User: A tyrosine on one of the target's helices sits within reach of both chains of an antibody Fv. The target is a transposon-transfer assisting protein from Oscillospiraceae.

Target: MNFNHEELMLMMLYNTGTRLGLVQELRLMQCYLMPDETALRELSENVIDKLKLLTDEQFAEIEFPMD

Starting Fv: VH: QVQLQQSGPRLVRPSQTLSLTCAISGDSISSRVILWSWIRQSPSRGLEWLGRTYYLLSHINDYAVSVKSRITVNPDTSRNQFTLQLNSVTPEDTALYYCARTKNVRTQADIWGQGTLVTVSS VL: QSALTQPASVSGSPGQSITISCTGTSSDVGYFNDVSWYQQHPDKAPKVLLYEVNKRPSGVSSRFSGSKSGNTASLTISGLQAEDQADYHCSSLARLRRPVFGGGTKLTVL

Predicted structure:
Amino acid sequence: MNFNHEELMLMMLYNTGTRLGLVQELRLMQCYLMPDETALRELSENVIDKLKLLTDEQFAEIEFPMD
Amino acid sequence: QVQLQQSGPRLVRPSQTLSLTCAISGDSISSRVILWSWIRQSPSRGLEWLGRTYYLLSHINDYAVSVKSRITVNPDTSRNQFTLQLNSVTPEDTALYYCARTKNVRTQADIWGQGTLVTVSS
Amino acid sequence: QSALTQPASVSGSPGQSITISCTGTSSDVGYFNDVSWYQQHPDKAPKVLLYEVNKRPSGVSSRFSGSKSGNTASLTISGLQAEDQADYHCSSLARLRRPVFGGGTKLTVL
């Protein structure tokens, strides 16, 4: 399971420390998206779908681009 | 060196719209996952985050619940700046307004504008 | 009204240590790892002193230290100096990583 750069940056922005917490934050963020923000909606759906396929241990091993 | 320069009127009448501009030098409004925020400060309420804009595939806005119905933050890529519009102001909106930069992996606002004291009065 | 509670004022003498508290509600606990502290002198913008509870940016004196226990974070200033007289603000994150601030603490150095 690979995340592209934009997916990693989105995950980093909303990361709460747990896989399921991140899923919940992304779903909450989607409620605030304007109708024309389709690119971010699609990006977040892709991230959520990928996160659902990971174990918590696999999530903990993800390396974020930390500046 | 990143710097934020604010401009806008200091006096606004009740029921009108408060408008402020923050010009960015040394960085880009389109820098990915840099958060560009408006924060205000009053003696009675302390520091209060109002909203932010950031770029990830497109410019995204995020607003404090307390002002969501009245606020707009507009990025302007051609001028490398962002604006605050706060509609239907009352004297309770009198405050010192700051723009600020926050990196996405930190909670801290590390670059601040000089501040603009806006008075809402008849 | 602040999501985070700070004492309104504290005071100390030069050379002493003082501690300023910042307490969140239970809804804020999941984000309390991202507590930041700002120092603000009169007529100036806030300046970061600490982030992530206890980390100091480059150029901030080691006299400033931070800790947390449960829902309460603390800023400790050791070896008080006259220039430490300022307002101090804590900050953390609510849902969607939206910043929240304490009401601020005025430190007087006597």

What surrounds that tyrosine?

Expert: Y14 hydrogen-bonds to H:Y54 and touches L:L96 and L:R97. H: and L: mark the binder's heavy and light chains, target residues have no prefix, and numbering is sequential along each chain. All structures and outcomes here are predictions, and real binding may differ.

User: With this as the parent sequence, what does L:R98N do? The CDR-L3 arginine lies against Y32.

Expert: The substitution is computed to be unfavorable. The mutant cannot be placed reliably, so its contacts are unknown, but asparagine may be too short to cover the ring.

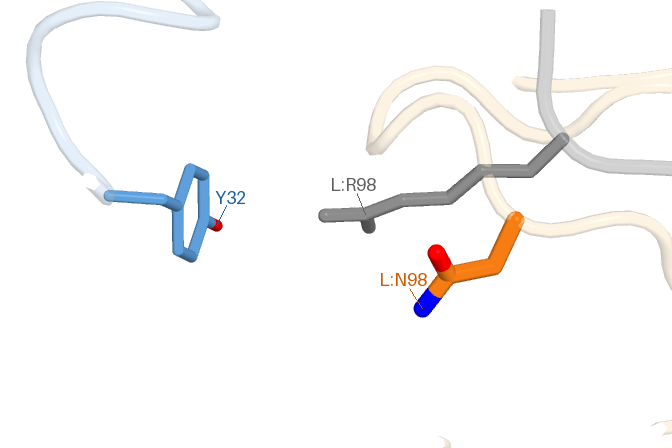
L:R98N near Y32, with the old side chain gray, the new one orange and target residues blue. Dashes in these pictures mark polar contacts in a single prediction; the description keeps to bonds found in a majority of the models.

User: What about H:L56I with L:R95Y? The CDR-H2 leucine touches E6, L10 and L43, while the arginine meets L28 and forms a salt bridge with E25.

Expert: This pair is computed to be unfavorable. Isoleucine keeps only L10, and tyrosine only L28. Altered branching or the lost charge could be responsible.

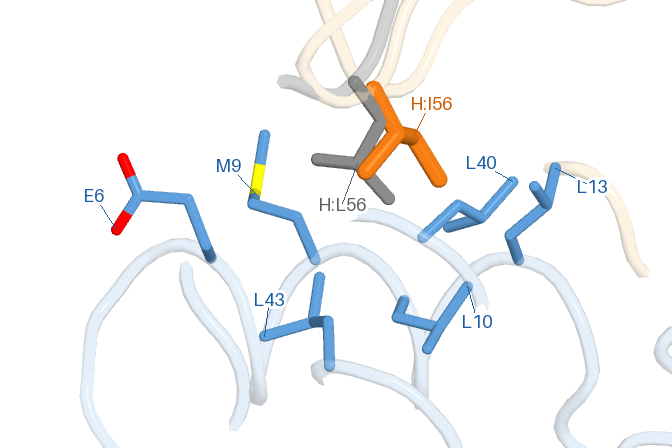
H:L56I among E6, L10 and L43.

User: And L:R95N with L:R97M? L:R95 pairs with E25, while L:R97 touches L13 and Y14 and hydrogen-bonds to the L13 and N15 backbone.

Expert: Together they are computed to be strongly unfavorable. No dependable pose emerges, though the new side chains presumably cannot replace the salt bridge and backbone bonds.

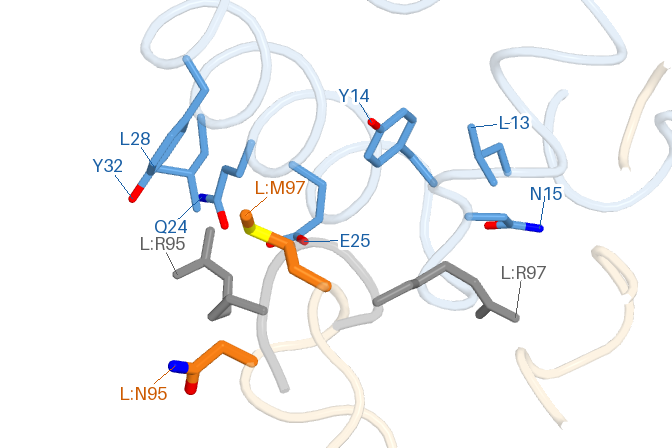
L:R95N and L:R97M overlaid on the parent pose, near L13, Y14, N15 and E25.

User: How do H:N61H and H:V105P fare? The asparagine grazes E37, and the CDR-H3 valine rests on M12.

Expert: They are computed to be strongly favorable, and this mutant becomes the parent sequence. H:H61 hydrogen-bonds with E37, including through backbone, and proline sits against L13. Histidine may secure the target loop while proline stiffens CDR-H3, but their shares cannot be separated.

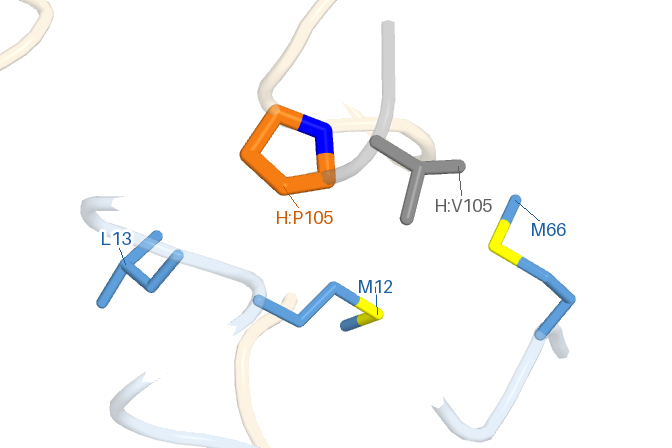
H:V105P beside M12, L13 and M66.

User: What happens with H:H59W and H:I60V? In CDR-H2, H:H59 only brushes E37, whereas H:I60 contacts E37 and L40.

Expert: The effect is computed to be strongly unfavorable. Tryptophan finds no lasting partner, valine keeps only L40, and H:H61 loses a hydrogen bond to E37. A looser hold on E37 is a plausible cause.

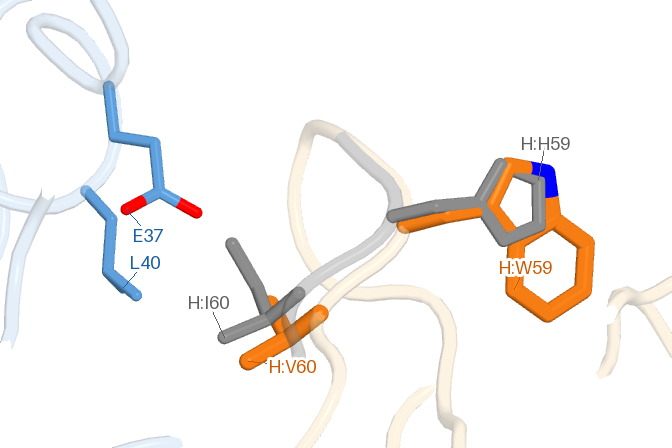
H:H59W and H:I60V near E37 and L40.

User: Consider H:L57F with L:R95E. The leucine touches E6, A39 and L43, and the arginine still pairs with E25.

Expert: That mutant is computed to be unfavorable. Phenylalanine trades E6 for L40, and the H:Y54 bond to Y14 disappears. Glutamate keeps L28 but loses the salt bridge. Crowding by the ring or repulsion from E25 might explain it.

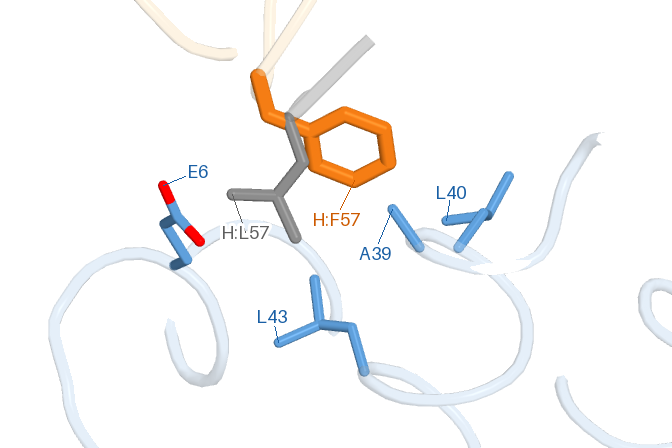
H:L57F among E6, A39, L40 and L43.

User: And H:I60Y with L:R98M? Isoleucine contacts E37 and L40, and arginine covers Y32.

Expert: These are computed to be strongly unfavorable. Tyrosine retains only L40, methionine leaves Y32, and H:H61 loses its backbone bond with E37. Both positions seem sensitive to side-chain shape.

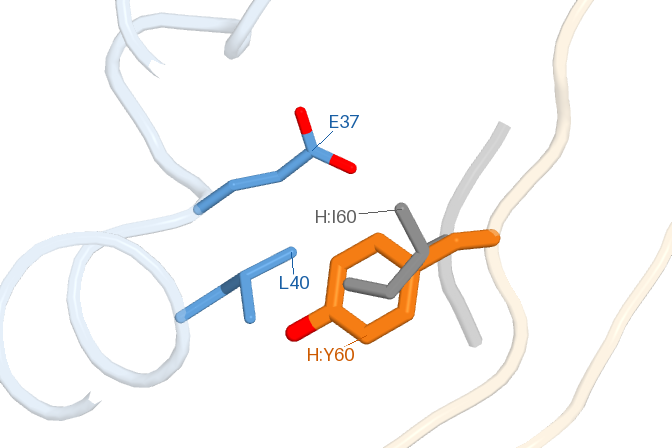
H:I60Y beside E37 and L40.

User: What of H:R32Y alone? In the parent sequence, this CDR-H1 arginine leans on M9.

Expert: It is computed to be favorable and is carried forward. Tyrosine reaches H5 and E6 as well as M9, suggesting that a broad ring covers this helix surface better.

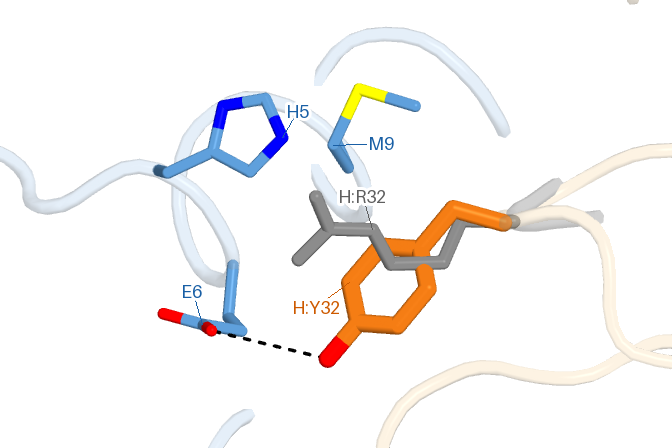
H:R32Y near H5, E6 and M9.

User: Suppose H:H61N joins L:R97M. Histidine touches M34 and bonds with E37, while arginine bonds to the L13 and N15 backbone.

Expert: The combination is computed to be unfavorable. Asparagine makes no stable contact. Methionine lies against Y14 and N15, but its side chain cannot donate hydrogen bonds. Either loss could matter.

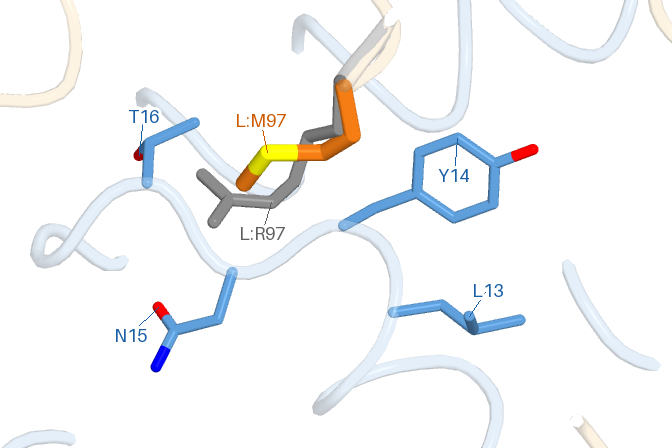
L:R97M beside L13, Y14, N15 and T16.

User: What about H:R106Q and H:A109F? Neither CDR-H3 residue touches the target consistently.

Expert: They are computed to be neutral, so the parent sequence stays. Neither replacement engages the target, which probably explains the tolerance.

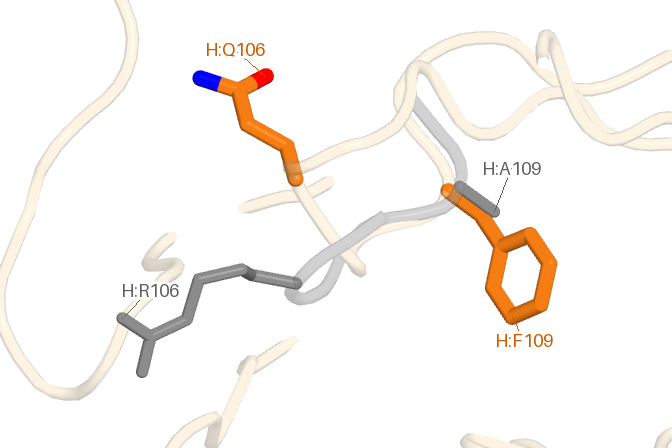
H:R106Q and H:A109F, with the parent overlaid on the mutant pose.

User: Take H:Y32G, H:L56P and L:L96P. The tyrosine covers H5, E6 and M9, and H:L56 meets E6, L10, L40 and L43. L:L96 nestles among Y14, L28, M29 and Y32, with a backbone hydrogen bond to E25.

Expert: This trio is computed to be strongly unfavorable, and its placement is uncertain. Glycine removes the ring, and the prolines likely sacrifice hydrophobic packing and distort their loops.

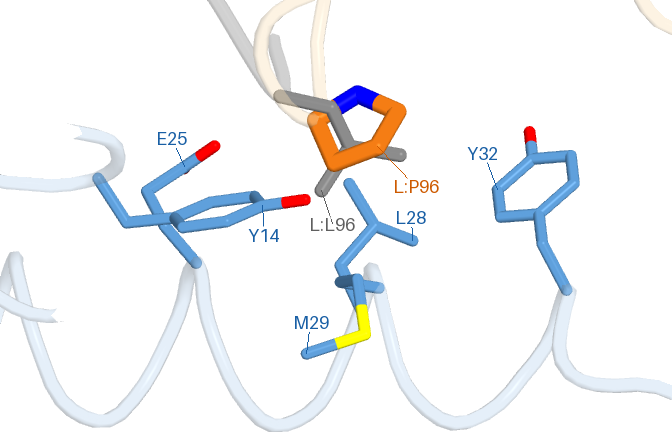
L:L96P among Y14, E25, L28, M29 and Y32.

User: How about H:Y54F, L:V29Y and L:R95K? H:Y54 touches L13 and bonds to Y14, L:V29 in CDR-L1 has no regular partner, and L:R95 now contacts only L28.

Expert: The set is computed to be unfavorable. Phenylalanine keeps L13, lysine keeps L28, and the new tyrosine gains nothing. Removing the hydroxyl breaks the Y14 bond, a likely cause, though not an isolated one.

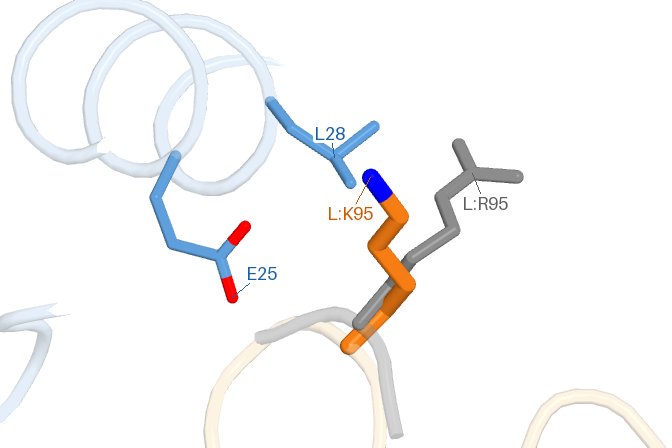
L:R95K near E25 and L28.

User: And H:I29S, H:Y32W and H:R106Q? Only the tyrosine has persistent contacts, with H5, E6 and M9.

Expert: Computed to be favorable, all three enter the parent sequence. Tryptophan lies against M12, M66 and D67 and hydrogen-bonds to the P65 backbone, while serine and glutamine make no lasting contact. Reaching the target's C-terminal tail may help, although tryptophan cannot take sole credit.

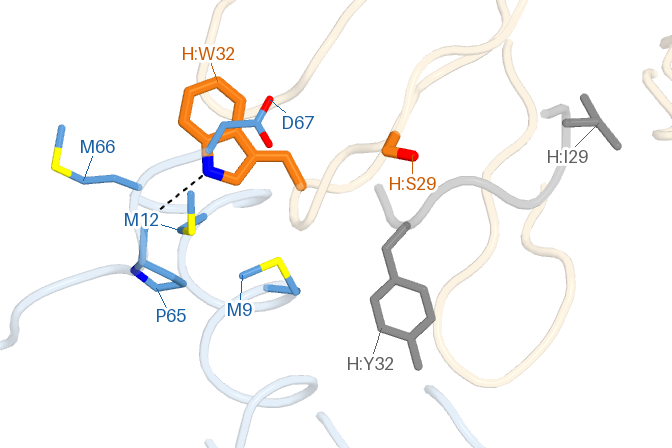
H:Y32W and H:I29S near M12, P65, M66 and D67, with the parent overlaid on the mutant pose.

User: What does L:R97H do? The arginine touches Y14 and bonds to the L13 and N15 backbone.

Expert: It is computed to make little difference and is not kept. Histidine preserves those bonds and fits against L13, Y14 and N15. Hydrogen-bond donation therefore seems more important here than arginine's length or charge.

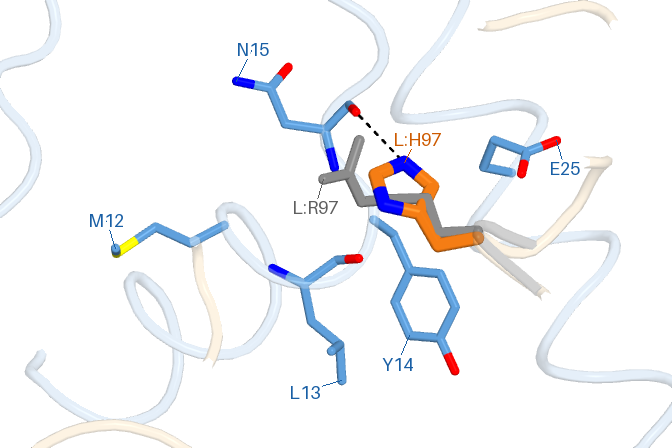
L:R97H beside L13, Y14 and N15.

User: And H:K103R? This CDR-H3 lysine forms a salt bridge with D67.

Expert: The swap is computed to be about neutral, so lysine stays. Arginine loses the bridge, but H:W32 gains a hydrogen bond to D67, perhaps compensating.

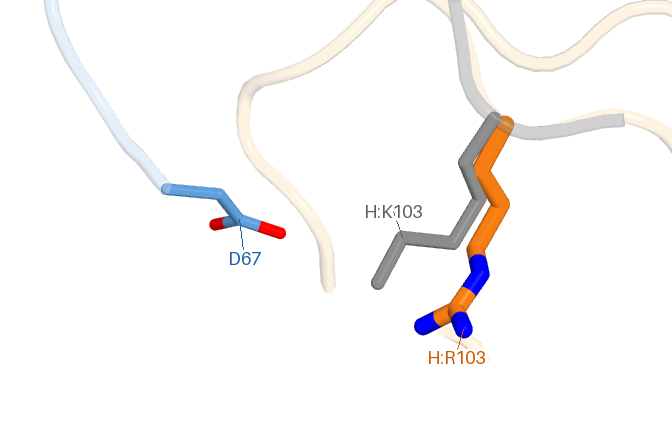
H:K103R near D67.

User: Which sequence ranks highest overall?

Expert: The one carrying H:I29S, H:R32W, H:N61H, H:V105P and H:R106Q, which is computed to be strongly favorable relative to the start.

Its sequence: VH: QVQLQQSGPRLVRPSQTLSLTCAISGDSSSSWVILWSWIRQSPSRGLEWLGRTYYLLSHIHDYAVSVKSRITVNPDTSRNQFTLQLNSVTPEDTALYYCARTKNPQTQADIWGQGTLVTVSS VL: QSALTQPASVSGSPGQSITISCTGTSSDVGYFNDVSWYQQHPDKAPKVLLYEVNKRPSGVSSRFSGSKSGNTASLTISGLQAEDQADYHCSSLARLRRPVFGGGTKLTVL

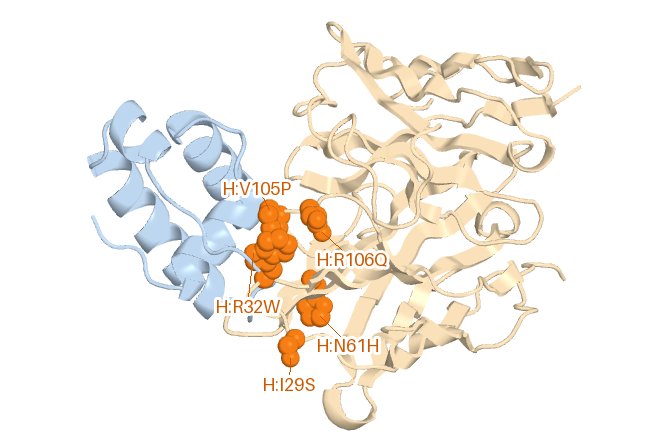
The whole complex, with the target pale blue, the binder pale orange and side chains that differ from the start as orange spheres.

User: So what does this target want from a binder?

Expert: The predictions favor aliphatic packing on its helices: leucines at H:56 and H:57 around L43, isoleucine at H:60 by L40, and leucine at L:96 between Y14 and Y32. Around these, they favor tyrosine at H:54 for Y14, histidine at H:61 for E37, a donor such as arginine or histidine at L:97, and arginines at L:95 and L:98. An aromatic ring suits H:32, and proline fits H:105.

They disfavor shortening L:R98, removing those hydrogen-bonding groups, placing an acid near E25, and putting proline in place of the packed leucines. Many of these preferences come from combined substitutions, so they remain inferences about individual positions.